Student: The target is fructose PTS transporter subunit IIA from Lactiplantibacillus pentosus: MSMNKEKVAIVTRLQLDAVDKKTAIKQIVEYLKVENFVTDKAKFIKEVFERENILPTYIGHEIGLPHSQSDSVSKPVVAIGRLMHPIVWNDENKVKLIFLIAVPKKHKDNIHLKIIAKLSRMLMHEDFRQILLVEGDEKVREIMLKEGSLIE

The starting design is a 72-residue minibinder: GEEEEEKESRRKFAMDMFENFMKQAKKKLKKLMKKLEKSGDDEDVKEEVKNTLKAIIEESEYYMDVLLSALQ

Backbone model:
């Protein structure tokens, strides 16, 4: 199958009850392990934090984009986490929406950056952000898939 | 109208992303350059600086692309 045309799965965890960034990321990755997107939970969490420690992935507007391209990922996925209450991401910045981006290492370099760019273009739209903040799993998955593939 | 407000909102969002990125990149590089100076050009610290610069270069490209898309 063509790796360049692989669709990105969308997974939602819209009632995260985590008090900090570490717990929120761990809860999301645990779900990705249960859903067979991640094969080595501990290794993948470590890799996500290694990237996060270079430059925090807070992009403003209470959104964080933790990510890693990893051998511990079996297929590409974006996990959308919504915190019940905003949590501190770094310094004074708080996050309510997390897009955890997991991509297998076999893809070309920078595929995760293309996904982030596409997400950012979608997130520029206030009505799109409102749907992500208030709607349930089915509507959120629907709007994400309606916008087309996050790759391309 | 609403179209003008939406355009302005999108451009502000994209600019906020870029400004936040630049602020964090500047802060990180300042901290690393001080660390490098205090370490006497330690090779592990130099590698950390190189990796951070690579990440900044790669990520700045997509923030610019997002800004460009907000102009259209």
């Amino acid at each position: 199958m063509s790796m360049n045309k692989e669709k990105v799965a969308i997974v939602t965890r819209l009632q995260l009850d985590a008090v900090d960034k570490k717990t929120a990321i761990k809860q999301i990755v645990e779900y990705l392990k249960v859903e067979n997107f991640v094969t080595d939970k501990a290794k993948f969490i470590k890799e996500v934090f290694e990237r996060e420690n270079i430059l925090p992935t807070y992009i403003g507007h209470e959104i964080g984009l933790p990510h890693s391209q990893s051998d511990s990922v079996s297929k590409p996925v974006v996990a959308i986490g919504r915190l019940m209450h905003p949590i501190v991401w770094n310094d004074e910045n708080k996050v309510k929406l997390i897009f955890l981006i997991a991509v297998p290492k076999k893809h070309k370099d920078n595929i995760h950056l293309k996904i982030i760019a596409k997400l950012s273009r979608m997130l520029m739209h206030e009505d799109f952000r409102q749907i992500l903040l208030v709607e349930g799993d089915e509507k959120v998955r629907e709007i994400m898939l309606k916008e087309g593939s996050l790759i391309e | 109208g609403e179209e003008e407000e939406e355009k302005e909102s999108r451009r502000k969002f994209a600019m906020d992303m870029f400004e936040n990125f630049m602020k964090q990149a500047k802060k990180k590089l300042k901290k690393l350059m001080k660390k490098l100076e205090k370490s006497g050009d330690d090779e592990d610290v130099k590698e950390e600086v190189k990796n951070t610069l690579k990440a900044i270069i790669e990520e700045s490209e997509y923030y610019m692309d997002v800004l460009l898309s907000a102009l259209q």

What does the site look like?

Tutor: The structures and binding outcomes here are all computed predictions, with no experimental measurements behind them. Binder helix 1 runs from the target's L123 and M124, past its Y58–H61 loop, to its N90, D91 and I54. Helix 2 covers target L113, I116 and A117, with acidic side chains pairing with target R51 and R121 on either side. Each variant is built on the best design so far, the parent sequence.

Student: In helix 1, R10 rests on target M124 and H125, and F13 on target H61, L123, M124 and R129. Is R10→E/F13→Y a downgrade?

Tutor: Yes, a predicted downgrade. E10 hydrogen-bonds to target H125 but leaves M124, while Y13 keeps the same neighbours. Lost packing or a hydroxyl in a largely nonpolar pocket could be responsible.

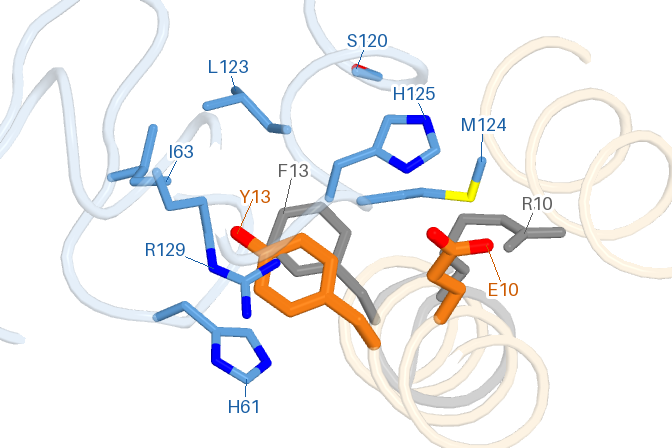
R10→E/F13→Y near target H61, L123, M124 and H125, with old side chains gray, new ones orange and target residues blue. Here and below, any dashes link polar atoms that lie close in one sampled model; some don't hold up in repeat predictions, and the text doesn't count them.

Student: S9 grazes target E126, D16 hydrogen-bonds to target H61, and F21 brushes target L55. Is S9→V/D16→E/F21→W a gain, a loss or neutral?

Tutor: A predicted loss. E16 keeps the bond, V9 has no steady contact, and W21 still only brushes the target. The extra bulk seems to buy nothing, and V66 loses target S120.

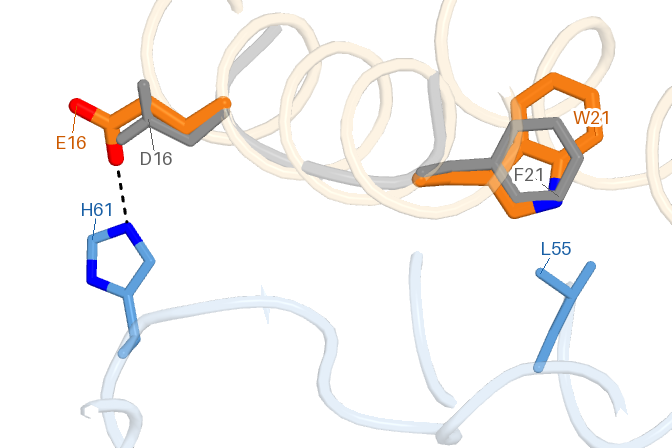
D16→E/F21→W beside target H61 and L55.

Student: R10 lies against target M124 and H125, while K27 and D65 form salt bridges with target D91 and R121. What's the verdict on R10→Y/K27→L/D65→G?

Tutor: Unfavourable, with much weaker predicted binding. Y10 finds new contacts around target S120, but both bridges and D16's hydrogen bond disappear. Glycine may also loosen helix 2.

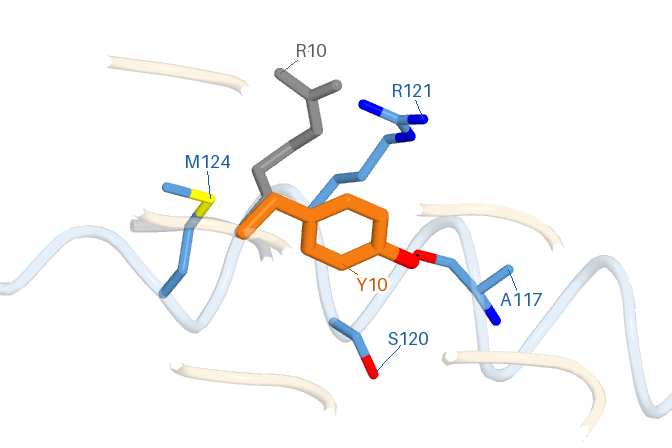
R10→Y near target A117, S120, R121 and M124, with the old binder laid onto the new pose.

Student: F13 sits by target L123, K23 has no steady partner, and E59 in helix 2 pairs with target R51. Does F13→Y/K23→L/E59→F make the binder less effective?

Tutor: Yes, less effective in the prediction. F59 touches target R51, H67, L113 and I116, which may not repay the lost salt bridge. Y13 could share the blame.

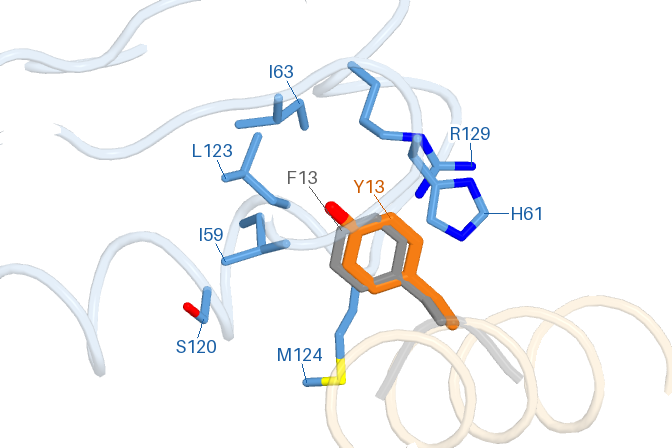
F13→Y among target H61, I63, L123, M124 and R129.

Student: M17 contacts target I59 and S120, and E59 bridges to target R51. Should M17→V/E59→D count as a downgrade?

Tutor: No, a predicted upgrade, and it becomes the parent sequence. V17 retains target I59, D59 retains the bridge, and N20 and E58 gain packing against target I59 and L113, respectively. Shorter side chains may let the helices settle closer, though neither substitution is isolated.

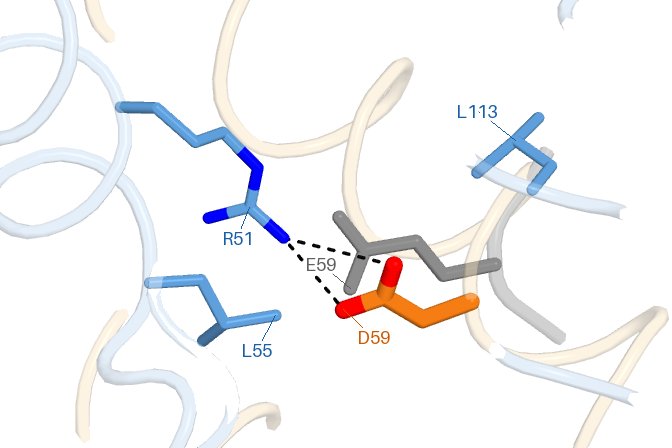
E59→D beside target R51, L55 and L113.

Student: A14 grazes target M124, Q24 hydrogen-bonds to target P56, Y58 and N90, and S69 touches target R121. How would you label A14→V/Q24→Y/S69→D?

Tutor: A large predicted loss. V14 meets target M124, Y24 bonds to target N90 and N93, and D69 bridges to target R121. However, N20 and Y63 lose target I59, so local gains may disturb the wider fit.

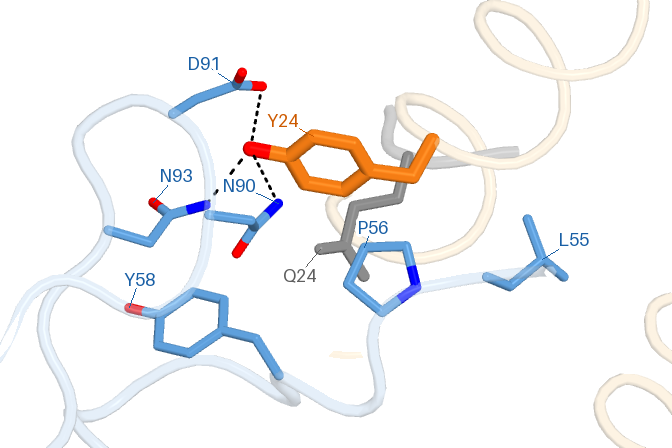
Q24→Y near target P56, N90, D91 and N93.

Student: V17 touches target I59, T52 skims target I54, and Y62 covers target L113, I116 and A117. What's the verdict on V17→Y/T52→V/Y62→M?

Tutor: Unfavourable, with weaker modelled binding. Y17 bonds to target S120 and V52 settles against target I54, but M62 gives up target L113. N20 loses target I59, perhaps because the bulky Y17 crowds it.

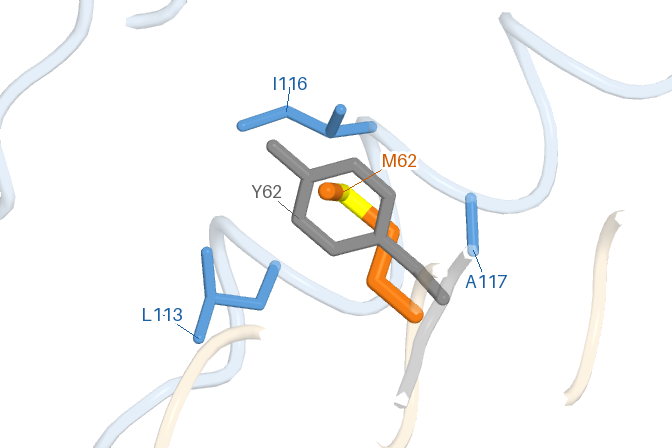
Y62→M against target L113, I116 and A117.

Student: D59 pairs with target R51, and A70 just reaches target M124. Does D59→M/A70→M leave the binder less effective?

Tutor: Yes, far less effective, as computed. Neither methionine makes a firm contact, and both the salt bridge and D16's hydrogen bond vanish. As with F59, removing the acid facing the target's arginine is a plausible cost.

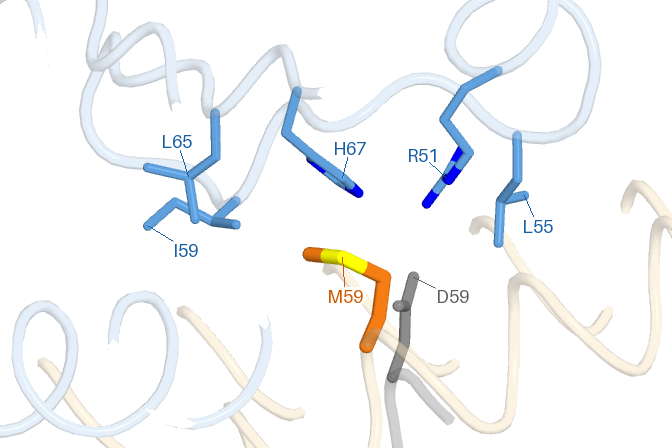
D59→M near target R51 and H67.

Student: D16 bonds to target H61, while N51 and A70 lightly touch target I54 and M124. Is D16→T/N51→H/A70→P a step down?

Tutor: Yes, a large predicted step down. T16 touches target H61 without bonding, and N20 loses its bond to the backbone of target Y58. P70 meets target M124, but proline may distort the helix end.

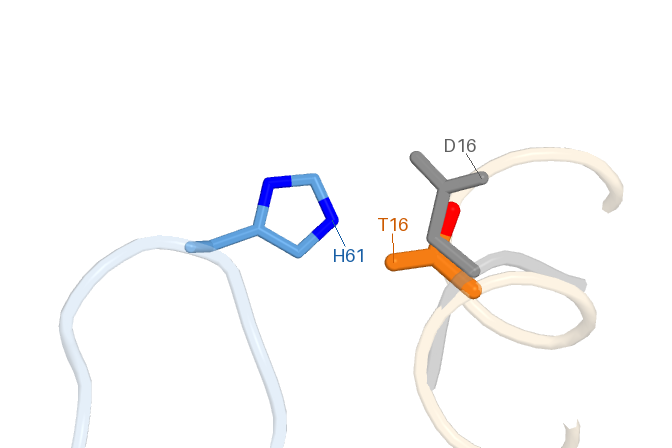
D16→T beside target H61.

Student: E58 lies against target L113, and A70 grazes target M124. Gain, loss or neutral for E58→F/A70→L?

Tutor: A computed loss. F58 spreads over target H112, L113 and I116, L70 remains marginal, and Y63 loses target I59. More hydrophobic surface apparently does not ensure a better fit.

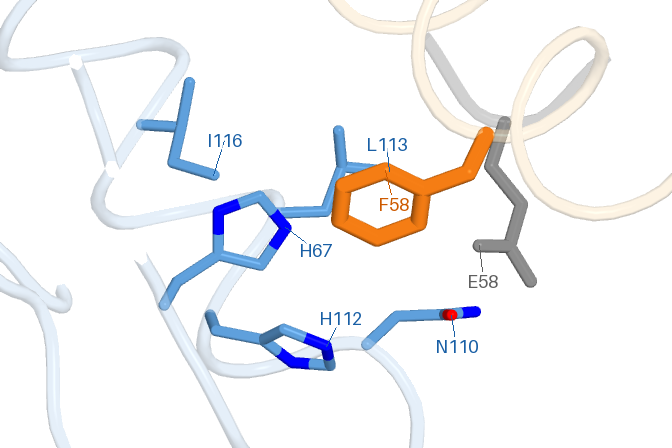
E58→F near target H112, L113 and I116.

Student: Q24 bonds to target P56, Y58 and N90; A55 skims target R51, I54 and L55; Y62 covers target L113, I116 and A117. What's the verdict on Q24→Y/A55→D/Y62→V?

Tutor: Favourable: predicted binding improves, and this becomes the parent sequence. Y24 lies against target P56 and hydrogen-bonds to target N90, D91 and N93. The smaller V62 keeps the hydrophobic patch, while D55 hardly engages. Tyrosine's ring and hydroxyl seem suited to their surroundings at position 24, but Y24 also appears in a much poorer variant, so its companions matter.

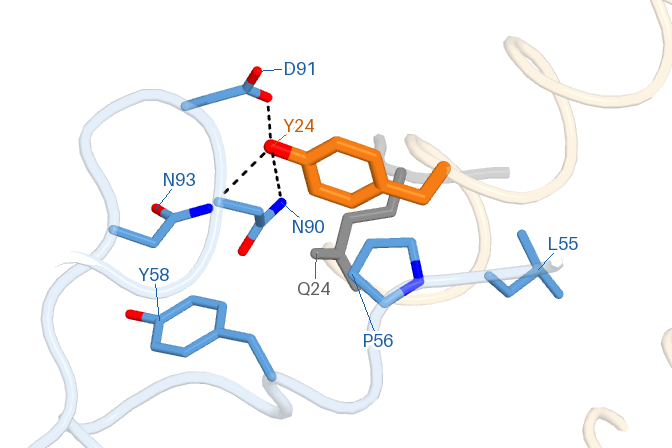
Q24→Y among target P56, Y58, N90, D91 and N93.

Student: D16 bonds to target H61, F21 brushes target L55, and S69 touches target R121. Does D16→Q/F21→L/S69→D make binding less effective?

Tutor: Yes, less effective in the model. The binder shifts, with L21 reaching target L113 and Q16 losing target H61. D69 bridges to target R121, apparently without making up for the rearrangement.

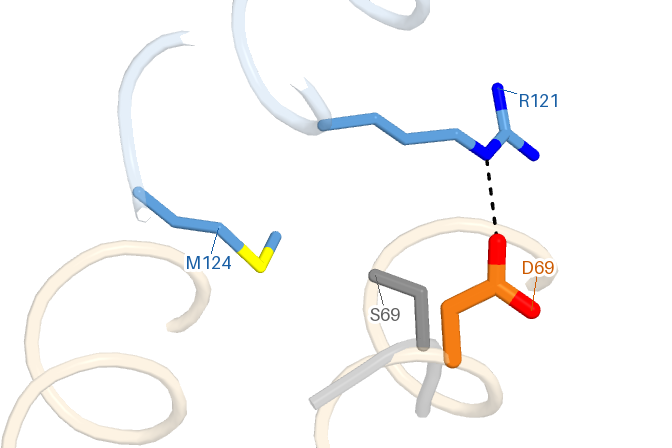
S69→D near target R121 and M124.

Student: E37 has no steady target contact, unlike D16 with its bond to target H61. Is D16→Q/E37→K a downgrade?

Tutor: Yes, a predicted downgrade. Q16 keeps the bond, though F13 loses its contact with target I63. With position 37 outside the interface, suspicion falls on Q16: a longer, neutral amide may suit the histidine less than a short carboxylate does.

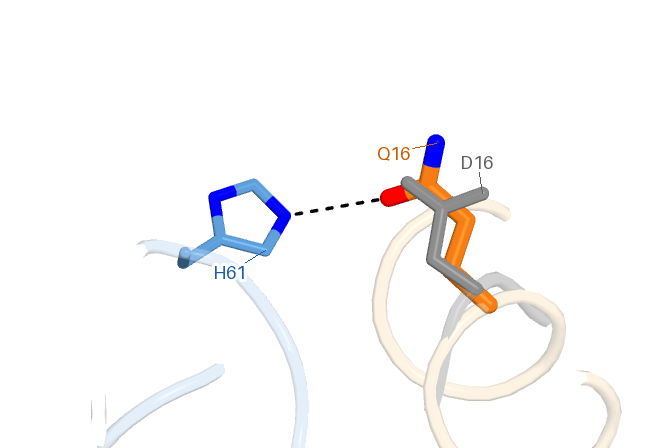
D16→Q beside target H61.

Student: A14 now lacks a steady partner, and D16 still bonds to target H61. What label does A14→V/D16→Q get?

Tutor: A large predicted loss. V14 reaches target M124, but Q16 only grazes target G60 and H61, and Y24 loses its bond to target N93. Added bulk at position 14 might nudge helix 1 out of place.

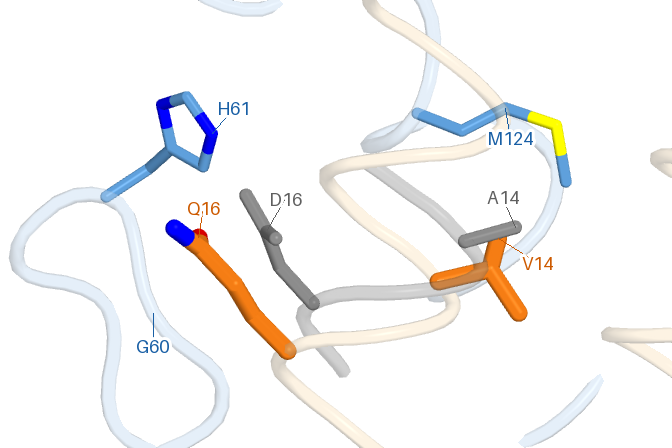
A14→V/D16→Q near target G60, H61 and M124.

Student: R10 rests on target M124 and H125, and D59 pairs with target R51. What's the verdict on R10→S/D59→E?

Tutor: Favourable: modelled binding improves, giving a new parent sequence. S10 touches target M124 and bonds to its backbone. E59, the starting residue restored, keeps the bridge and reaches target L113. Either substitution could supply the gain, which comes despite D65 losing its bridge to target R121.

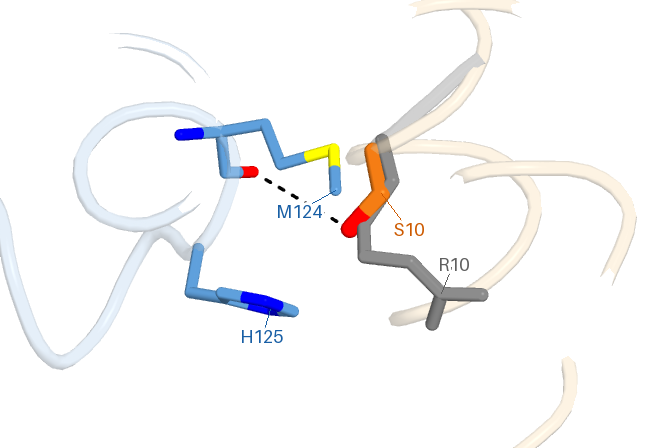
R10→S beside target M124 and H125.

Student: E8 makes no lasting contact, and D16 bonds to target H61. Does E8→A/D16→Q render the binder less effective?

Tutor: Yes, far less effective by prediction. A8 remains unengaged, Q16 keeps the bond, and F13 again loses target I63. These small contact changes don't explain the size of the drop.

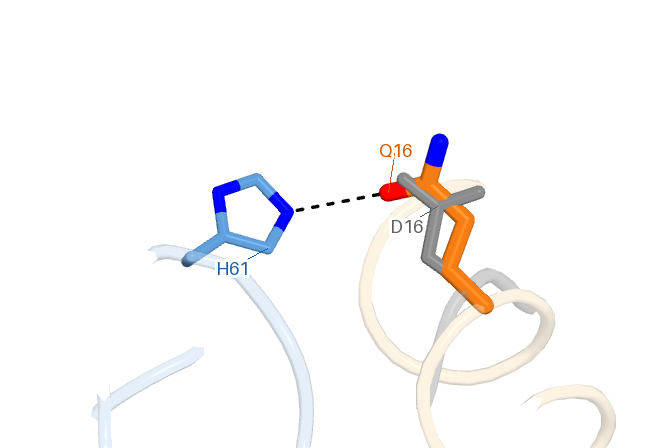
D16→Q facing target H61.

Student: D16 bonds to target H61, A25 skims target L55, and S69 touches target R121. Should D16→Q/A25→G/S69→D be considered a downgrade?

Tutor: Yes, a large predicted one. Q16 still bonds and D69 adds a bridge to target R121, but F13 loses target I63 and N20 loses its bond to target Y58. Glycine may also weaken helix 1.

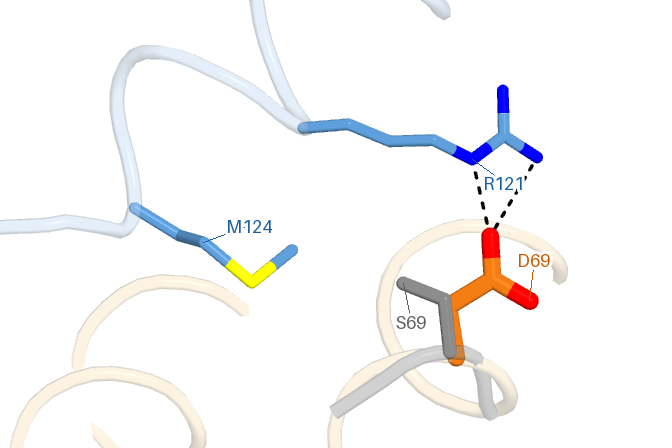
S69→D beside target R121 and M124.

Student: D16 bonds to target H61, N51 has no steady partner, and E58 grazes target N110 and L113. Is D16→Q/N51→Q/E58→Q a gain, a loss or neutral?

Tutor: A predicted loss. The substituted positions keep much the same contacts, but F13 and N20 lose packing against target I63 and Y58. Q16 is again the likeliest cause, though it is not isolated.

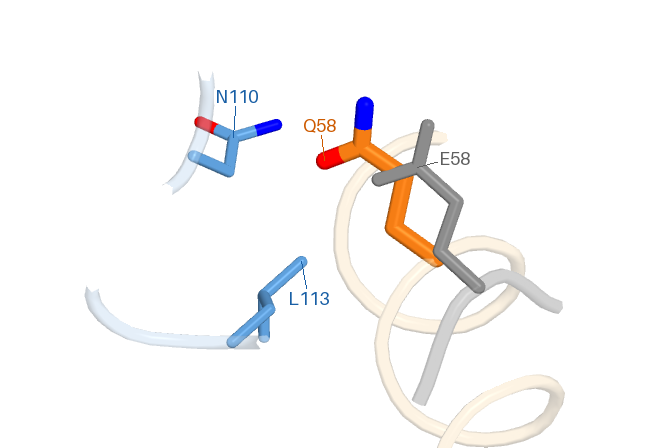
E58→Q near target N110 and L113.

Student: S10 bonds to the backbone of target M124, E58 grazes target N110 and L113, and Y63 leans on target I116. What's the verdict on S10→R/E58→Q/Y63→M?

Tutor: Unfavourable, with much weaker predicted binding. R10 touches target M124 and H125 without the backbone bond, Q58 meets target L113, and M63 scarcely reaches target I116. Losing the serine's bond and the aromatic packing could both contribute.

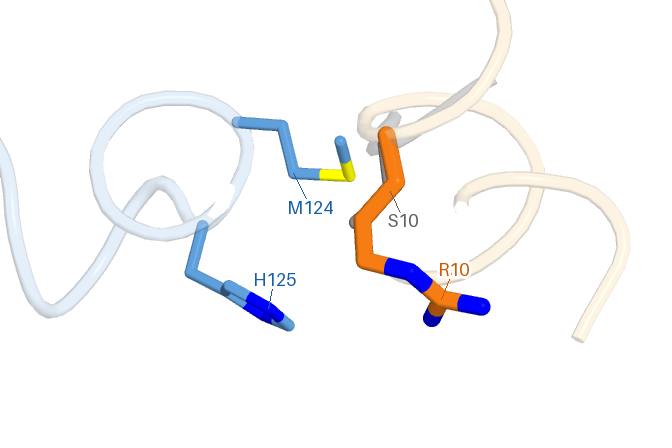
S10→R beside target M124 and H125.

Student: Which design comes out best overall?

Tutor: The one carrying R10→S/M17→V/Q24→Y/A55→D/Y62→V, with position 59 back at glutamate. Its interface is confidently modelled, and it is predicted to bind far better than the starting design: GEEEEEKESSRKFAMDVFENFMKYAKKKLKKLMKKLEKSGDDEDVKEEVKNTLKDIIEESEVYMDVLLSALQ

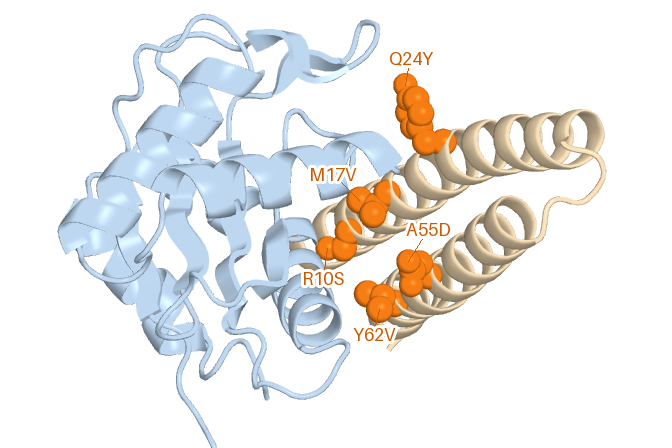
The final complex, with the target pale blue, the binder pale orange and side chains that differ from the start as orange spheres.

Student: What does this target want from a binder?

Tutor: Along helix 1, the predictions favour a small hydrogen-bonding residue at position 10 for the backbone of target M124, phenylalanine at 13 in the pocket around target L123, and aspartate at 16 for target H61. Further along, they favour a compact valine at 17 against target I59, N20 bonded to the backbone of target Y58, tyrosine at 24 reaching target N90, D91 and N93, and K27 paired with target D91.

On helix 2, they favour an acid at 59 for target R51, with V62 and Y63 covering the hydrophobic patch around target I116, and V66 against target S120 and R121.

They disfavour replacing D16, even when its hydrogen bond survives, and putting a hydrophobic residue at 59. Variants with tyrosine at 13, valine at 14, aspartate at 69, a replacement for A70, or a new glycine within a helix also fare worse. Because substitutions come in groups, these preferences are inferences, but the predictions repeatedly favour preserving the existing fit over adding a contact at its expense.